# Exploring a nanobody against a Wzt C-terminal domain-containing protein

The target is a Wzt C-terminal domain-containing protein from the Microgenomates group.

Target sequence: MKGNAKKVKDEIVKPTLQYLVLCDAVSMPDQRGKVSFIGVFDKFLRLGIIPHFAIAVGWKNGKGNFKFNIKLLDPELNLLFETPEMELPLTHETQAAPAYLSIDGMNFAKPGVYWIEVLLDNESVQSIPLPVEKSI

Starting nanobody, numbered sequentially along the chain: QVQLQESGGGLVQAGGSLRLSCAASGSLTGPYELTWYRQAPGKQREWVATMFSSGLKLYASSVEGRFTLSRDNAKNTVYLQMNSLKPEDTAVYYCNLNRGGRDYWGQGTQVTVSS

Folding the sequences together gives this model.
Amino acid sequence: MKGNAKKVKDEIVKPTLQYLVLCDAVSMPDQRGKVSFIGVFDKFLRLGIIPHFAIAVGWKNGKGNFKFNIKLLDPELNLLFETPEMELPLTHETQAAPAYLSIDGMNFAKPGVYWIEVLLDNESVQSIPLPVEKSI
Amino acid sequence: QVQLQESGGGLVQAGGSLRLSCAASGSLTGPYELTWYRQAPGKQREWVATMFSSGLKLYASSVEGRFTLSRDNAKNTVYLQMNSLKPEDTAVYYCNLNRGGRDYWGQGTQVTVSS
């Protein structure tokens, strides 16, 4: 028997990104503490300024103190914005950690596939495509 | 060199409103990011909201729907309108300006929300 069991139980456990949802809004919690993701979408069907939308992320299965942030890249992989680092303190592995980001006035000037890059402690953990299509 | 001055803090009852101002000593032309942070005693500094020079605005989930960024370019000032204030919003609020890769910090303004 090796002593690795203590290492696993006491070590920092990197969380998993449970979801990333693009939506028009995230509701306030109801009386039971539930939120709704309102107007879930997977693409924009027009160019130009989007007055408001939200990115909802949920973290799970982690233990430790982490920081995360989100980048938005255009179709040529140029950085459009990067959020500040957001604190993600996780005290136990069964803790769910939602975070909702509201975005006002984003200009999607070019058609193509934009990318939402999720970083945990400065390491990319997922890239989510966001197609932006020119419409009539 | 840019100097920042926060103002608008104070004592308010829960459910009340305050408007914070971050005034820059020089013209805010070109690319910049102006960020509000807050720090309660004994806690880590927390990101609240960011205004980009483009007009893009980002908000932390804890303040979304209650706090609104705006600016007056003639006054080189960014505002944080804080509505529906909660005791949990009690903190020193700092503005940070990132411009040309440099960070400039104000000295902070106290916001206290009583129940």

All structures and outcomes here come from computational prediction, and real binding may differ.

## Round 1: Lys57Ser

Changing the nanobody's CDR2 residue Lys57 to serine ranks far worse than the starting design, which serves as our reference. Lys57 forms a main-chain hydrogen bond with the target's Asp104, whereas the variant cannot be placed reliably on the target. Serine has the same backbone groups, so the loss probably reflects lysine's length or positive charge.

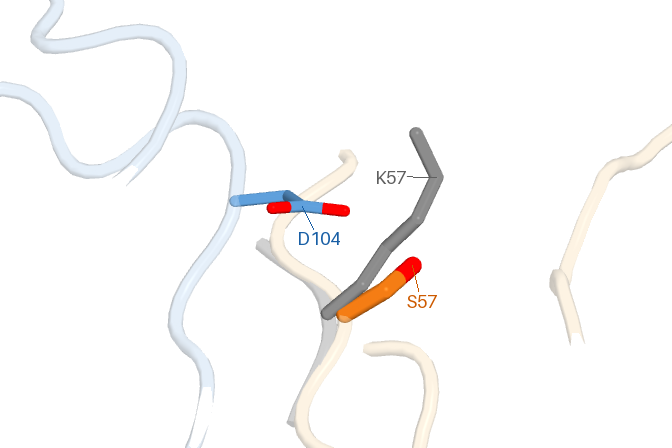
Lys57Ser overlaid on the reference pose near Asp104, with the old side chain in gray, the new one in orange and target residues in blue. Each close-up shows one of several predicted models, with close polar atoms joined by dashes; the text follows the consensus of the predictions, so the two can differ.

## Round 2: Leu58Asn

With Leu58Asn, also in CDR2, predicted affinity falls sharply. The leucine rests against the target's Phe81, Thr83 and Ile103, and without it the binding position becomes uncertain. Asparagine is similar in size, but its polar amide is likely a poor partner for this largely hydrophobic patch.

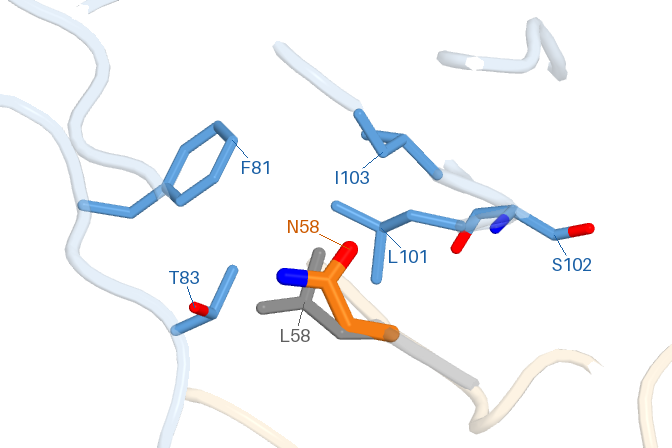
Leu58Asn overlaid on the reference pose, with target Phe81, Thr83 and Ile103.

## Round 3: Tyr59Ala

Tyr59Ala underperforms in silico by a wide margin. This CDR2 tyrosine hydrogen-bonds backbone to backbone with the target's Ser102, while the variant has no dependable pose. Alanine could make the same bond, which suggests that a larger side chain helps support the pairing.

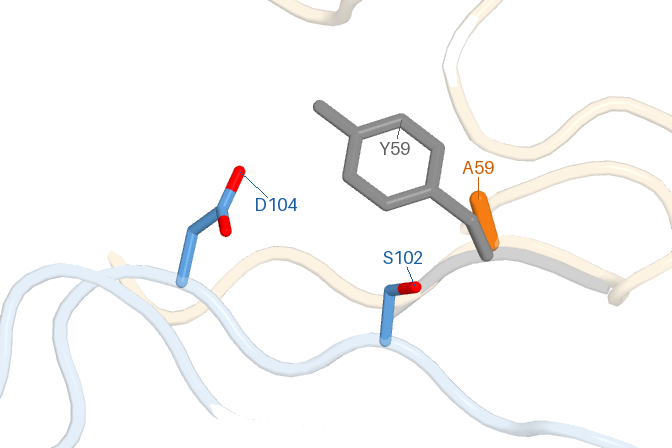
Tyr59Ala overlaid on the reference pose, beside target Ser102 and Asp104.

## Round 4: Leu56Phe

Computed binding drops steeply for Leu56Phe. In the reference, this CDR2 leucine lies against the target's Phe81 and Met106; with phenylalanine, the prediction settles on no clear complex. Both side chains are hydrophobic, so the larger, rigid ring may simply be the wrong shape.

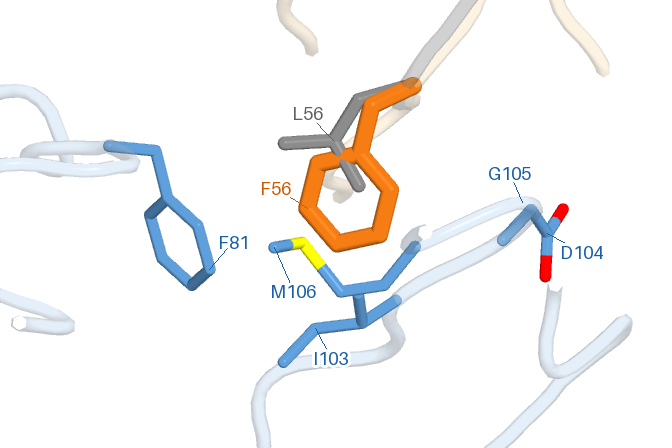
Leu56Phe overlaid on the reference pose, near target Phe81 and Met106.

## Round 5: Leu56Asn

Leu56Asn ranks far below the reference. Leucine's contacts with target Phe81 and Met106 again give way to an uncertain pose. Asparagine roughly keeps the size but loses the nonpolar character, so together with round 4 it suggests that both properties matter here.

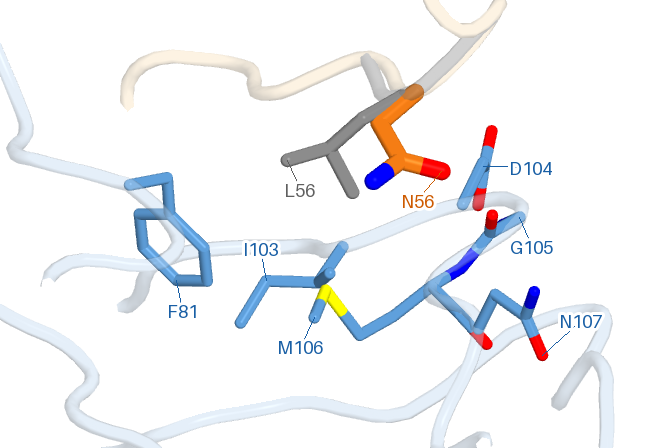
Leu56Asn overlaid on the reference pose, with target residues including Phe81 and Met106.

## Round 6: Tyr59Pro

Tyr59Pro brings a large fall in predicted affinity. Where tyrosine pairs with the backbone of target Ser102, the proline variant yields no trustworthy arrangement. Proline lacks a backbone NH and restricts the chain's shape, and either could disrupt pairing with a target strand.

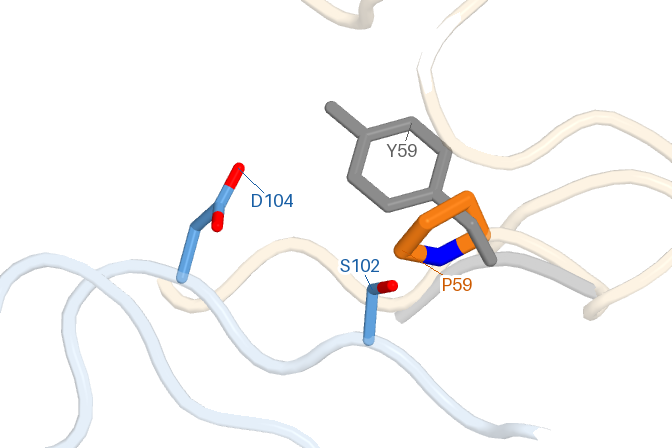
Tyr59Pro overlaid on the reference pose, next to target Ser102 and Asp104.

## Round 7: Gly55Leu

Gly55Leu ranks far better and becomes the reference. This CDR2 position only grazes the target's Asp104, whether it holds glycine or leucine, so the contacts do not explain the gain. One possibility is that replacing flexible glycine steadies the loop just ahead of the binding residues.

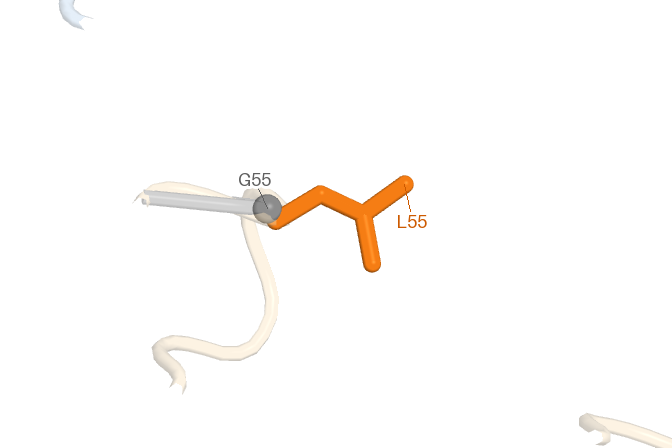
Gly55Leu, with no target residue close enough to be drawn.

## Round 8: Leu58Thr

Against the new reference, Leu58Thr sends computed binding far down. Leucine touches target Phe81, Thr83 and Ile103, but the threonine variant finds no convincing placement. Being shorter and partly polar, threonine probably covers this patch poorly.

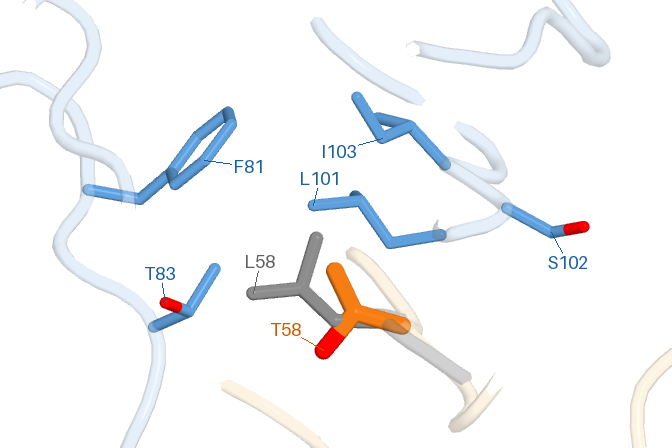
Leu58Thr overlaid on the reference pose, facing target Phe81, Thr83 and Ile103.

## Round 9: Leu58His

Leu58His also underperforms heavily in silico. No reliable interface replaces the one in which leucine meets target Phe81, Thr83 and Ile103. Histidine offers a ring that might stack with phenylalanine, but its polar nitrogens and flat shape seem ill suited to the spot.

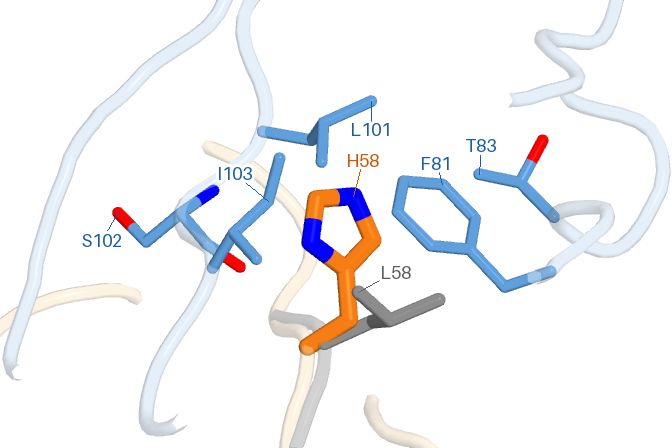
Leu58His overlaid on the reference pose, among target Phe81, Thr83 and Ile103.

## Round 10: Lys57Tyr

Predicted affinity falls a long way with Lys57Tyr. Lysine's backbone bonds to target Asp104, whereas the tyrosine variant's position is unresolved. Since small serine and bulky tyrosine both fare badly, size alone is an unlikely explanation; both remove a flexible, positive side chain near an acidic residue.

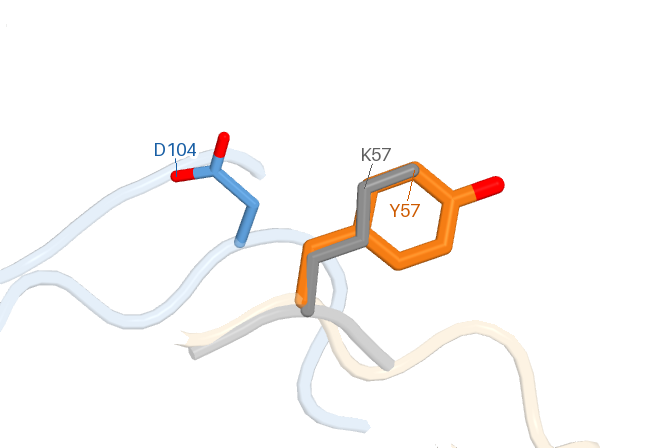
Lys57Tyr overlaid on the reference pose, beside target Asp104.

## Round 11: Leu58Trp

Leu58Trp ranks much worse. Leucine's fit against target Phe81, Thr83 and Ile103 is exchanged for a complex that cannot be predicted with confidence. Tryptophan has ample hydrophobic surface, but its double ring is probably too large for the space.

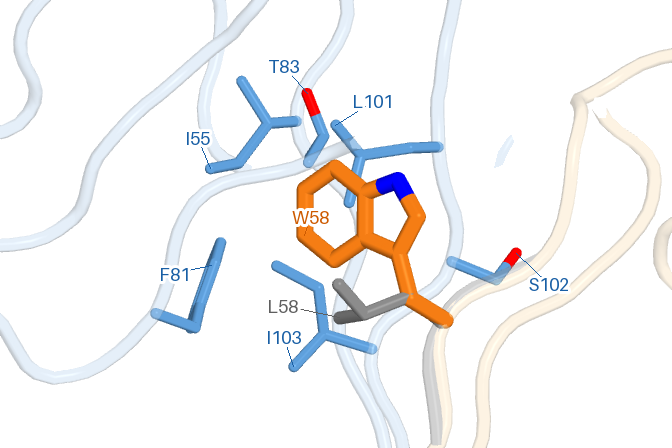
Leu58Trp overlaid on the reference pose, with target residues including Ile55, Phe81 and Ile103.

## Round 12: Tyr59Arg

Tyr59Arg outperforms the reference in silico and is carried forward alongside Leu55. Like tyrosine in the preceding design, arginine bonds to the backbone of target Ser102 and lies against that residue. It also adds a salt bridge to target Asp104, the likely source of the gain. The nanobody's framework residue Glu64 no longer rests against Ser102, but the design improves despite this.

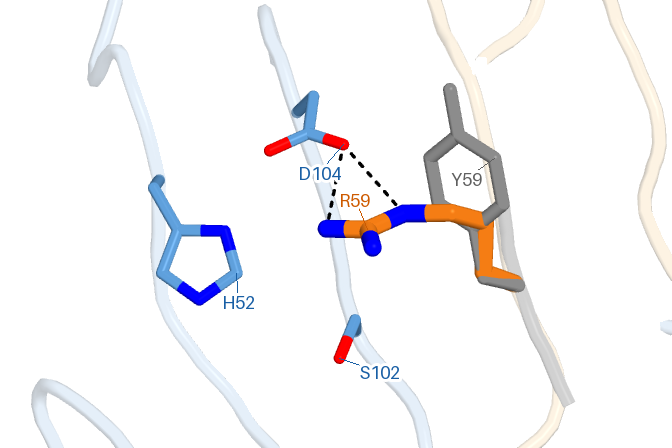
Tyr59Arg with target His52, Ser102 and Asp104.

## Round 13: Arg59Glu

Computed binding goes down drastically with Arg59Glu. Arginine contacts target Ser102 and forms a salt bridge with Asp104, while glutamate leaves the pose in doubt. Uncharged tyrosine supports a complex without that bridge, so glutamate probably does additional harm by bringing a negative charge close to Asp104.

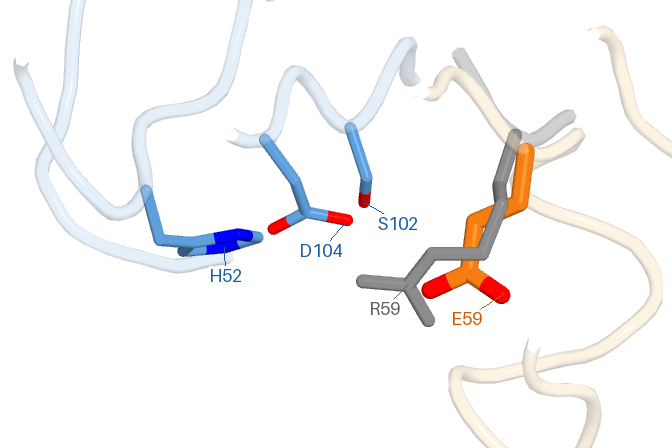
Arg59Glu overlaid on the reference pose, near target His52, Ser102 and Asp104.

## Round 14: Lys57Arg

Predicted affinity rises with Lys57Arg, which joins Leu55 and Arg59 in the reference. The main-chain hydrogen bond to target Asp104 remains, and arginine now also lies against that residue. No salt bridge appears from this position. The gain plausibly comes from the broad guanidinium group adding contact while keeping the positive charge.

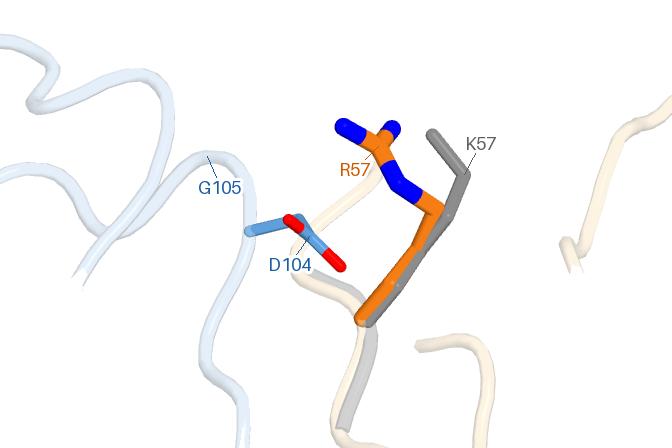
Lys57Arg with target Asp104 and Gly105.

## Round 15: Arg102Lys

Arg102Lys, in the nanobody's CDR3, ranks about the same, and the reference keeps its arginine. Neither side chain makes a consistent contact with the target. A swap that preserves charge at such a position would be expected to matter little.

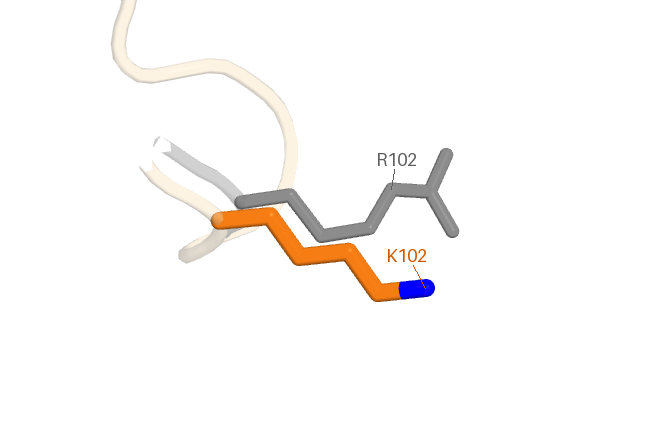
The nanobody's Arg102Lys change, with no target residue near enough to show.

## Round 16: Arg57Asn

Arg57Asn ranks far worse. Yet asparagine keeps both the backbone hydrogen bond and the close contact with target Asp104, so the contacts alone do not account for the drop. Across the variants at this position, only lysine and arginine do well, pointing to a preference for a long, positively charged side chain.

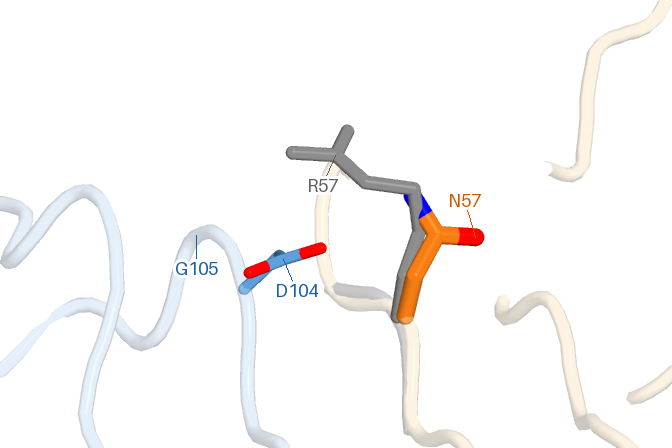
Arg57Asn beside target Asp104 and Gly105.

## Round 17: Leu58Ile

Leu58Ile underperforms in silico, though less severely than the other replacements at this position. In the current reference, leucine touches target Phe81 and Ile103; isoleucine keeps these contacts and adds Thr83 and Leu101. Touching more residues therefore does not guarantee a better design. Isoleucine branches closer to the backbone, which may make for a less comfortable fit, and leucine stays.

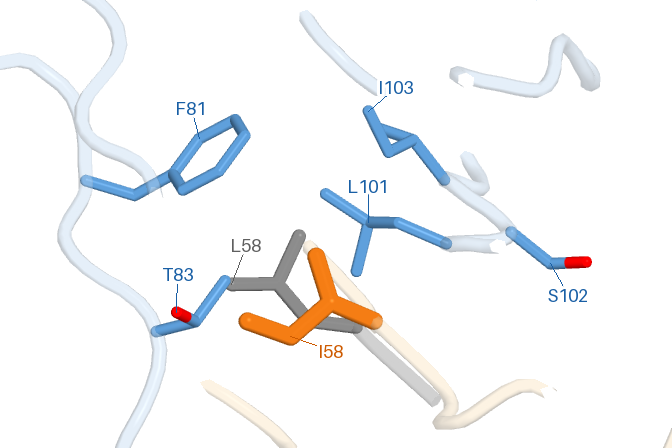
Leu58Ile with target Phe81, Thr83, Leu101 and Ile103.

## The resulting design

The best design is the reference from round 14, carrying Gly55Leu/Lys57Arg/Tyr59Arg. It ranks far better than the starting nanobody, and its interface is predicted with confidence.

Final sequence: QVQLQESGGGLVQAGGSLRLSCAASGSLTGPYELTWYRQAPGKQREWVATMFSSLLRLRASSVEGRFTLSRDNAKNTVYLQMNSLKPEDTAVYYCNLNRGGRDYWGQGTQVTVSS

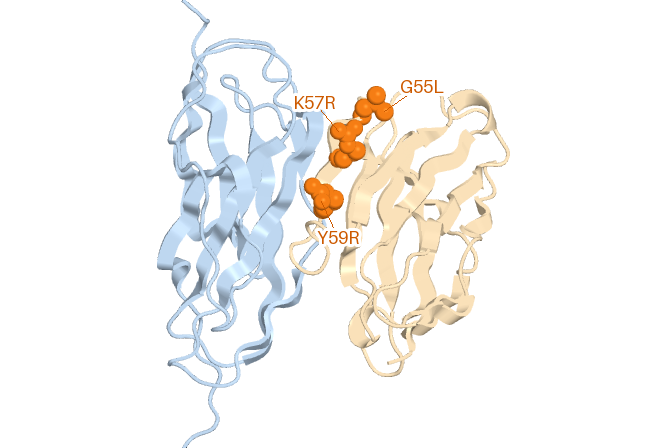
The whole final complex, with the target in pale blue, the nanobody in pale orange and the side chains that differ from the start as orange spheres.

## What the target wants from a binder

The predictions favor a binder that pairs its backbone with an exposed target strand. Nanobody residues Arg57, Arg59 and Ser61 make main-chain hydrogen bonds with target Asp104, Ser102 and Tyr100, respectively. CDR2 and the neighboring framework carry this interface.

Beside that strand, the favored side chains are hydrophobic and closely fitted. Nanobody Leu56 meets target Phe81 and Met106, and Leu58 meets Phe81 and Ile103. Leucine outranks every alternative tried at both positions, so polar groups and bulky rings are best avoided, and even isoleucine at 58 carries a cost. Nanobody Phe52 also covers target Phe81, while framework Trp47 lies against Thr83, Pro84, Met86 and Leu101, though neither is varied here.

Around target Asp104, the predictions favor long, positive side chains, with arginine the best tried at both 57 and 59. Avoid serine, asparagine and tyrosine at 57, and alanine, proline and glutamate at 59. Finally, leucine is strongly favored over glycine at nanobody position 55, for reasons that direct contact with the target does not reveal.